The target is a biofilm development regulator of the YmgB/AriR family, from Erwiniaceae.

Target sequence: MPQTRVGPALQNYLDSPDEQYATEAAIIGSIVRKLVATTGHVNNRAIILALVNELESKNNPIHQDVLRNCLQIVVGHTPDENN

Starting antibody Fv, numbered sequentially along each chain: VH: EVQLQESGPGLVKPGGSLSLSCAASGFTFSYHDMSWVRQTPERGLEWVAYIRYNGNTYYAPSTVKGRFTVSRDNAKNTLYLQMNSLTSEDTAVYYCAAEDPKSVGRLAYWGQGTLVTVSS VL: DIQMTQSPASLSASVGDRVTITCRASENVILLLAWYQQKPGKSPKLLVYNEDKLEEGVPSRFSGSGSGTDFSLTISSLQPEDFATYYCQHGLWDNMTFGSGTKLEIK

Here is the predicted structure of the unmutated complex.
Amino acid sequence: MPQTRVGPALQNYLDSPDEQYATEAAIIGSIVRKLVATTGHVNNRAIILALVNELESKNNPIHQDVLRNCLQIVVGHTPDENN
Amino acid sequence: EVQLQESGPGLVKPGGSLSLSCAASGFTFSYHDMSWVRQTPERGLEWVAYIRYNGNTYYAPSTVKGRFTVSRDNAKNTLYLQMNSLTSEDTAVYYCAAEDPKSVGRLAYWGQGTLVTVSS
Amino acid sequence: DIQMTQSPASLSASVGDRVTITCRASENVILLLAWYQQKPGKSPKLLVYNEDKLEEGVPSRFSGSGSGTDFSLTISSLQPEDFATYYCQHGLWDNMTFGSGTKLEIK
């Protein structure tokens, strides 16, 4: 059964993110909204894939760092990664 | 051409210390996260330590906790590993490796490895 | 911590064979899975990343597949230079884990 929503752990984080990662949380939220709007579907794999694709297009180390932090947050709040 | 070259081999008695270095060239070292990975025939590849381009550090918790320190000098394009309180379990080939800044979760460049032997 | 178990631990095959090596994670892994090749006396070489994406310069006979807990590296037609040990790897900078390794030997 394909997942059509953000996983609960990630959603809980995005609802009350760490202050130091507010930018990253906003970027993840923007990706979620874009996925819903363009495909009607979102799950943690789709979010991770979107972040990976975005990272591959960036040459600025600050942008790369922010996107890599986004990936850490999403992967870290995907239940099977953090058990 | 990308090159990573670890310092030469070391022989240390149990309880001793050793410092490894890794000289980098052929890429913009200051943009790349770096890692130390070690290997024995019995255990295969084992991640040891990771340092972000900005100096933040991470360690494998069960094998190196409190004994190893990773650091970098971006001006000298050099990665370091300080190893203290060594035991025979630390005998291995040590590799430095670099992660591509456009990716995550992969080590694109590897050194040739250097043997560390901890023996009476 | 996620454990990565590879099977078989050792495999014998002939040039031209189709070979599949598997990696099983103790928990679901999403996307961040890579495969490395290591020849005797050499350092590891990245082959596949993000489950199925081929690193630049790697021959197209290599492919990665799988999802969840079960991942595979396939060599569609084995060449003499492919006899090596293969490792899977998962994780980010704060939790990198390598698989146990699969040694691929000439018959």

All structures and binding effects here are computed rather than measured, and may be mistaken.

## Step 1: Heavy-chain 54, light-chain 30

Calculations indicate that N to T at heavy-chain position 54, with I to V at light-chain position 30, favors complex formation. The threonine grazes target D65, while the smaller valine keeps target R45 and I48 but releases T78. Heavy-chain Y53 gains a hydrogen bond to the backbone of target P61. Neither substitution can be credited alone, and both enter the parent sequence, the best design so far.

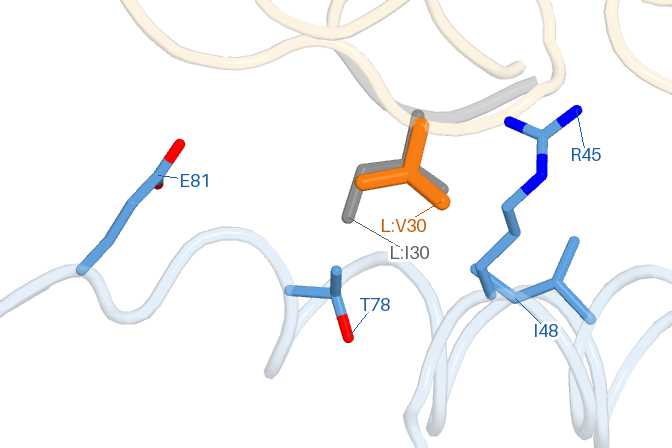
Light-chain I to V at position 30 near target R45, I48, T78 and E81, with the old side chain gray, the new one orange and target residues blue. Each close-up shows one of several predicted models, with close polar atoms joined by dashes; the text follows the consensus of the predictions, so the two can differ.

## Step 2: Heavy-chain 58, light-chain 31

With Y to H at heavy-chain position 58 and L to V at light-chain position 31, predicted binding is looser than for the parent sequence, which is retained. The valine keeps target I48 and L49 and adds R45. The cost may lie at target Q72, which loses a glancing contact with the tyrosine and its hydrogen bond to light-chain W93.

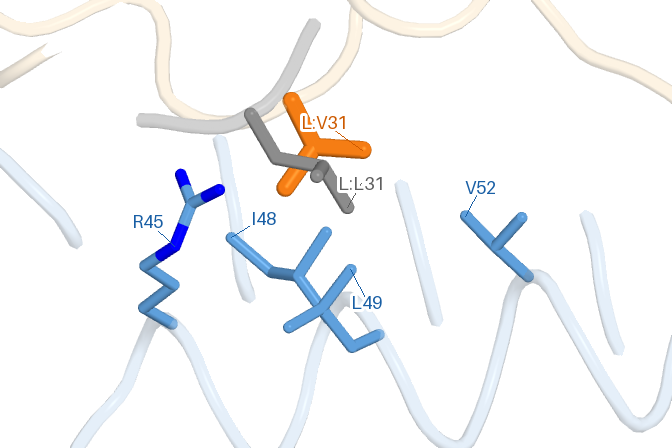
Light-chain L to V at position 31, with target R45, I48, L49 and V52.

## Step 3: Heavy-chain 50

Were the binder to take on Y to Q at heavy-chain position 50, a large loss of binding would be expected. The tyrosine hydrogen-bonds to target R68, and the variant cannot be placed reliably. Glutamine may lack the reach and rigidity to replace it, so tyrosine stays.

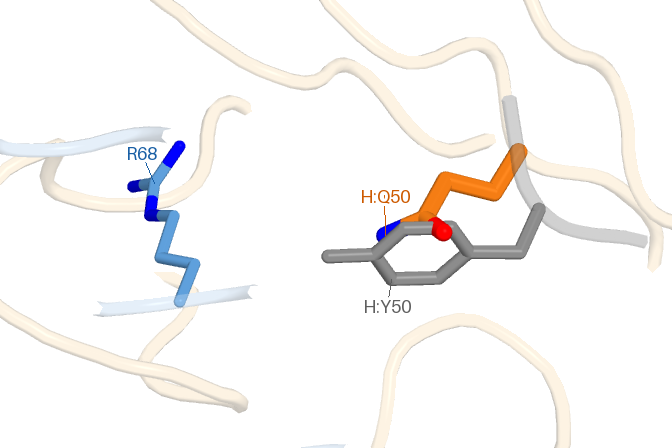
Heavy-chain Y to Q at position 50, with target R68.

## Step 4: Heavy-chain 99, light-chain 93

E to W at heavy-chain position 99, with W to D at light-chain position 93, is calculated to strongly disfavor the complex. The glutamate forms a salt bridge with target R68, and the original tryptophan lies against R68 and Q72. No dependable binding geometry emerges, plausibly because R68 loses both a countercharge and aromatic cover. The pair is dropped.

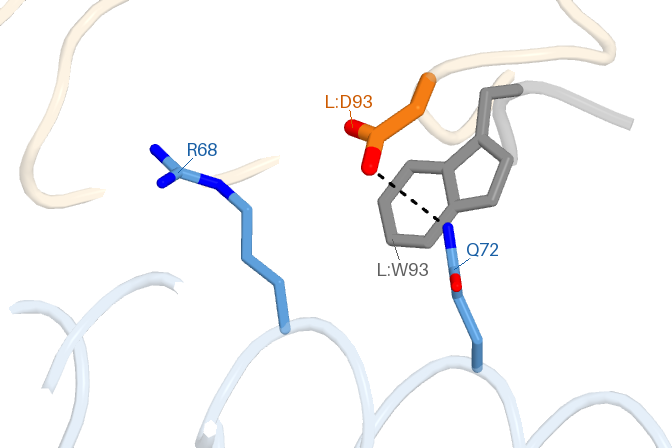
Light-chain W to D at position 93, with target R68 and Q72.

## Step 5: Heavy-chain 103

With S to A at heavy-chain position 103, predicted binding is tighter, and alanine joins the parent sequence. The hydrogen bond to target R68 survives because it comes from the binder's backbone. Neighboring heavy-chain V104 shifts its packing from target R68 to L55. Shedding a hydroxyl may suit this partly hydrophobic site.

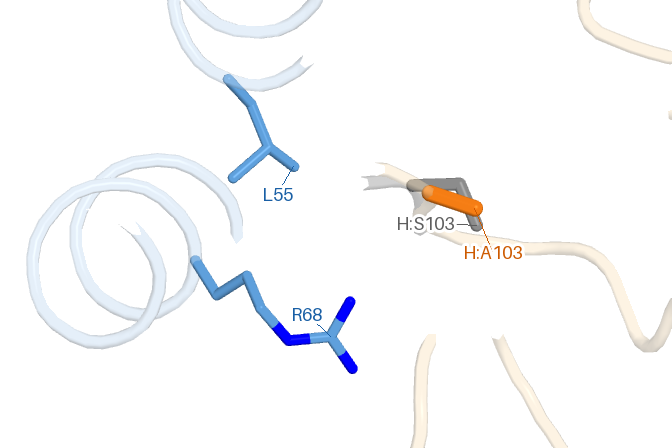
Heavy-chain S to A at position 103, with target L55 and R68.

## Step 6: Heavy-chain 53 and 56

Were the heavy chain to take on Y to R at position 53 and N to S at position 56, modelled binding would improve. Arginine preserves the tyrosine's packing and backbone hydrogen bond at target P61, adds a hydrogen bond to Q64, and takes over the D65 salt bridge from heavy-chain R52. Position 56 has no persistent contact either way, suggesting that arginine matters more, though this step does not separate them. Both are carried forward.

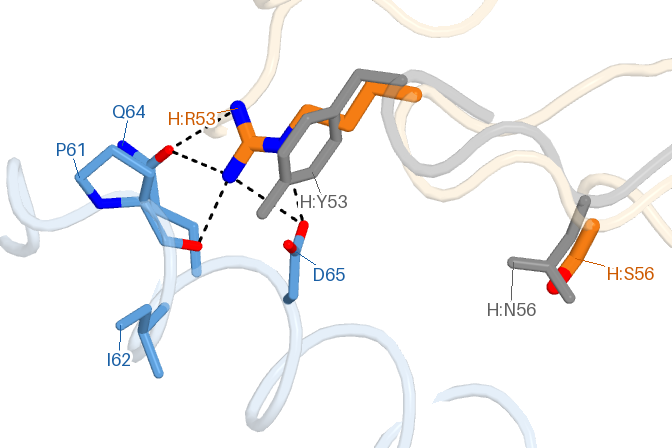
Heavy-chain Y to R at position 53 and N to S at position 56, with target P61, I62, Q64 and D65.

## Step 7: Heavy-chain 52 and 104

Calculations indicate that heavy-chain R to M at position 52 and V to S at position 104 together strongly disfavor binding. Methionine forfeits hydrogen bonds to target N69 and the D65 backbone, while serine only skims target L71, where valine packed. Either loss could contribute, and neither substitution is kept.

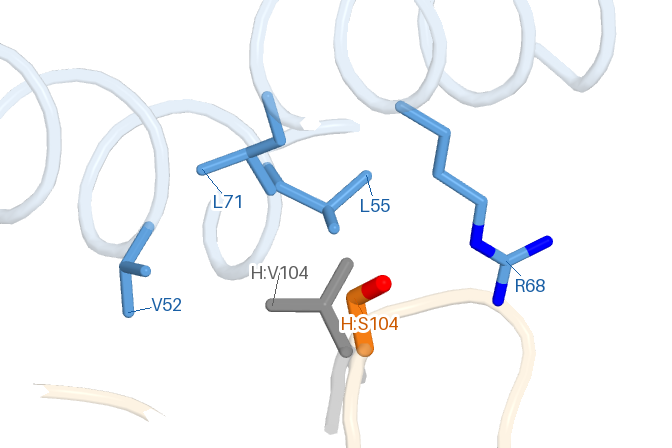
Heavy-chain V to S at position 104, with target V52, L55, R68 and L71.

## Step 8: Heavy-chain 104

With V to P at heavy-chain position 104, predicted binding is about on par with the parent sequence, which keeps valine. Proline holds target L71 and adds L55, while the backbone hydrogen bond to target R68 passes from heavy-chain A103 to P101. A compact nonpolar residue appears sufficient here.

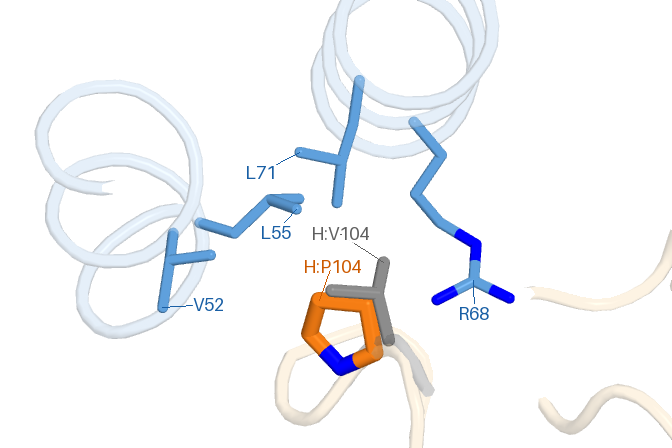
Heavy-chain V to P at position 104, with target V52, L55, R68 and L71.

## Step 9: Heavy-chain 104, light-chain 93

Were V to P at heavy-chain position 104 combined with W to M at light-chain position 93, predicted binding would fall sharply. Methionine still rests against target R68 and Q72 but lacks the tryptophan's hydrogen bond to Q72, and light-chain L92 and D94 stop packing there. Since proline alone is roughly neutral, losing tryptophan is the likely cause. The pair is discarded.

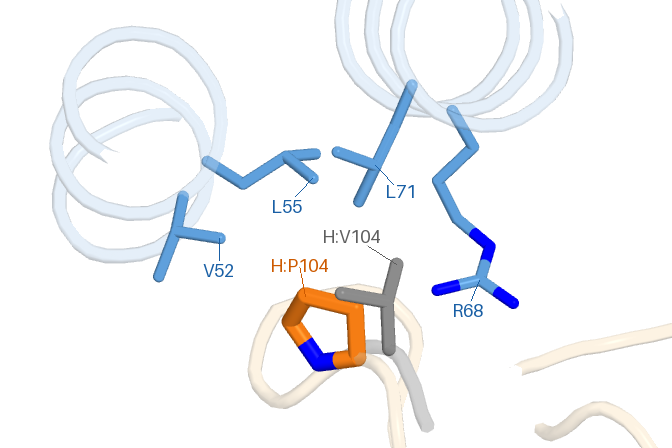
Heavy-chain V to P at position 104, beside target V52, L55, R68 and L71.

## Step 10: Heavy-chain 53

R to K at heavy-chain position 53 is calculated to strongly disfavor the complex, so arginine stays. Lysine only brushes target P61 and D65, losing the hydrogen bonds and salt bridge, although heavy-chain R52 pairs with D65 again. Charge alone seems insufficient: arginine's broad guanidinium group can engage several partners at once.

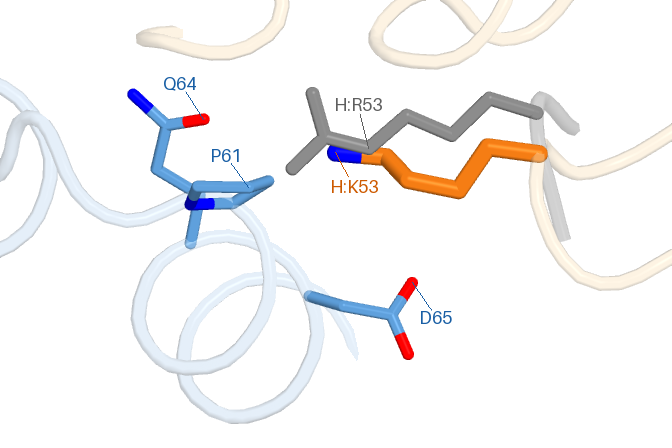
Heavy-chain R to K at position 53, with target P61, Q64 and D65.

## Step 11: Heavy-chain 106, light-chain 93

With R to G at heavy-chain position 106 and W to Y at light-chain position 93, predicted binding is far looser, and neither is adopted. The arginine only grazes target E56, whereas the tryptophan engages R68 and Q72. Glycine might loosen the loop and tyrosine might fit poorly, but the modelled complex is too uncertain to tell.

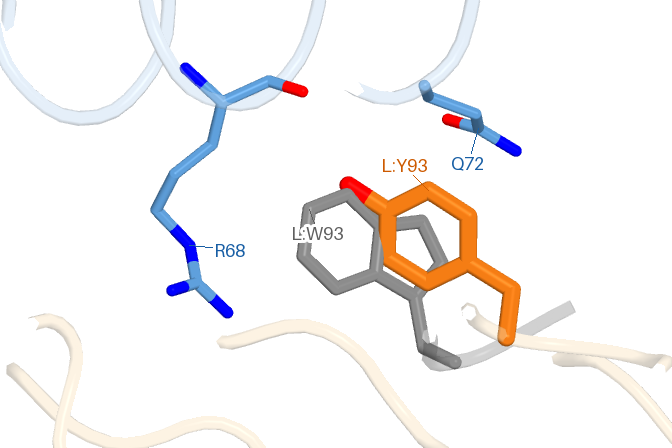
Light-chain W to Y at position 93, overlaid on the parent sequence's pose, with target R68 and Q72.

## Step 12: Light-chain 51 and 92

Were the light chain to take on E to Y at position 51 and L to F at position 92, a loss of binding would be expected. Phenylalanine keeps target Q72 and V75 and reaches L71, but heavy-chain V104 loses its hold on L71. Tyrosine gives up the salt bridge to target R45. The exchanged packing apparently cannot offset that, and the parent sequence stands.

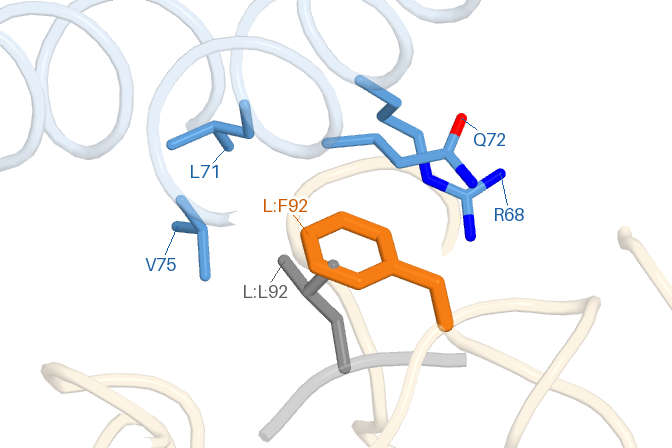
Light-chain L to F at position 92, with target R68, L71, Q72 and V75.

## Step 13: Heavy-chain 50, light-chain 51

Calculations indicate that Y to F at heavy-chain position 50, with E to G at light-chain position 51, strongly disfavors binding. Phenylalanine lacks the hydroxyl for hydrogen bonding to target R68, and glycine cannot pair with target R45. Both polar contacts probably matter, though their shares are unresolved. Neither substitution is kept.

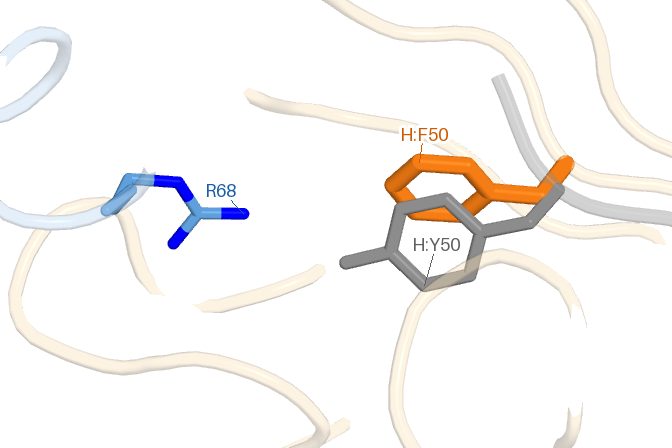
Heavy-chain Y to F at position 50, with target R68.

## Step 14: Light-chain 30 and 93

With light-chain V to I at position 30 and W to R at position 93, predicted binding is much weaker, and the pair is dropped. No trustworthy pose results. The starting design accommodates isoleucine against target R45, I48 and T78, so suspicion falls on the new arginine, which could repel target R68.

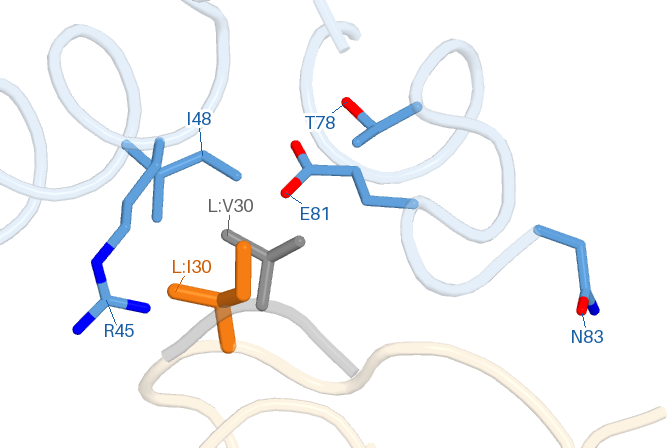
Light-chain V to I at position 30, with target R45, I48, T78, E81 and N83.

## Step 15: Heavy-chain 53, light-chain 93

Were the binder to take on R to I at heavy-chain position 53 and W to Y at light-chain position 93, modelled binding would drop steeply. Isoleucine retains only packing against target P61. Tyrosine hydrogen-bonds to the backbone of target R68 instead of to Q72, and heavy-chain Y50 loses its bond to R68. Packing seemingly cannot replace the original polar network, so both are rejected.

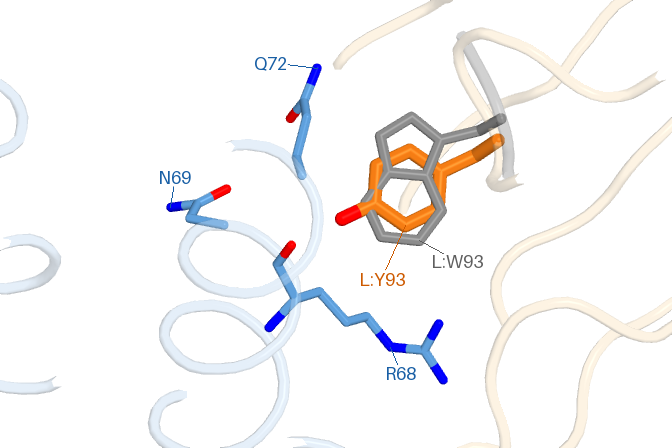
Light-chain W to Y at position 93, with target R68, N69 and Q72.

## Step 16: Heavy-chain 52 and 104

Heavy-chain R to D at position 52, with V to H at position 104, is calculated to strongly disfavor the complex and is not adopted. With no reliable placement, the reasons are tentative. Aspartate may repel target D65 and miss the arginine's bond to N69, while histidine may be too bulky or polar for valine's place against target L71.

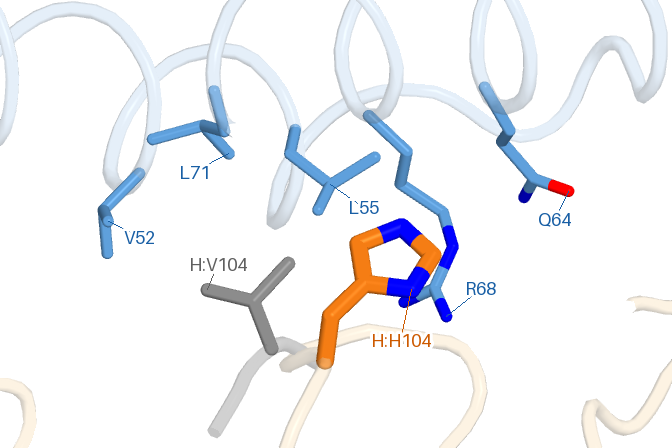
Heavy-chain V to H at position 104, overlaid on the parent sequence's pose, with target V52, L55, Q64, R68 and L71.

## What the predictions favor

The best design comes from step 6 and is predicted to bind far better than the start, with a confidently modelled interface. It carries heavy-chain R53, T54, S56 and A103, and light-chain V30.

Final sequence: VH: EVQLQESGPGLVKPGGSLSLSCAASGFTFSYHDMSWVRQTPERGLEWVAYIRRTGSTYYAPSTVKGRFTVSRDNAKNTLYLQMNSLTSEDTAVYYCAAEDPKAVGRLAYWGQGTLVTVSS VL: DIQMTQSPASLSASVGDRVTITCRASENVVLLLAWYQQKPGKSPKLLVYNEDKLEEGVPSRFSGSGSGTDFSLTISSLQPEDFATYYCQHGLWDNMTFGSGTKLEIK

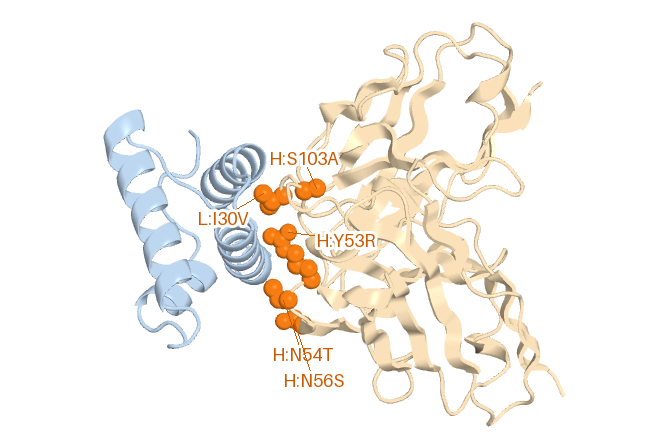
The final complex, with the target pale blue, the binder pale orange and side chains that differ from the start as orange spheres.

The predictions favor surrounding target R68 with acidic heavy-chain D33 and E99, the hydroxyl of heavy-chain Y50 and the backbone of heavy-chain A103. Light-chain W93 covers that arginine and hydrogen-bonds to target Q72, which light-chain L92 and D94 also contact. Arginines suit heavy-chain positions 52 and 53, where they engage target P61, Q64, D65 and N69.

Modest nonpolar side chains suit the hydrophobic patches: valine or proline at heavy-chain 104 against target L71, and light-chain V30 and L31 around target I48. Nearby, acidic light-chain E51 complements target R45.

The clearest substitutions to avoid are glutamine at heavy-chain 50 and lysine at heavy-chain 53, each tested alone. Replacing light-chain W93 or E51, or heavy-chain R52 or E99, also accompanies weaker predicted binding, though that evidence comes from paired substitutions.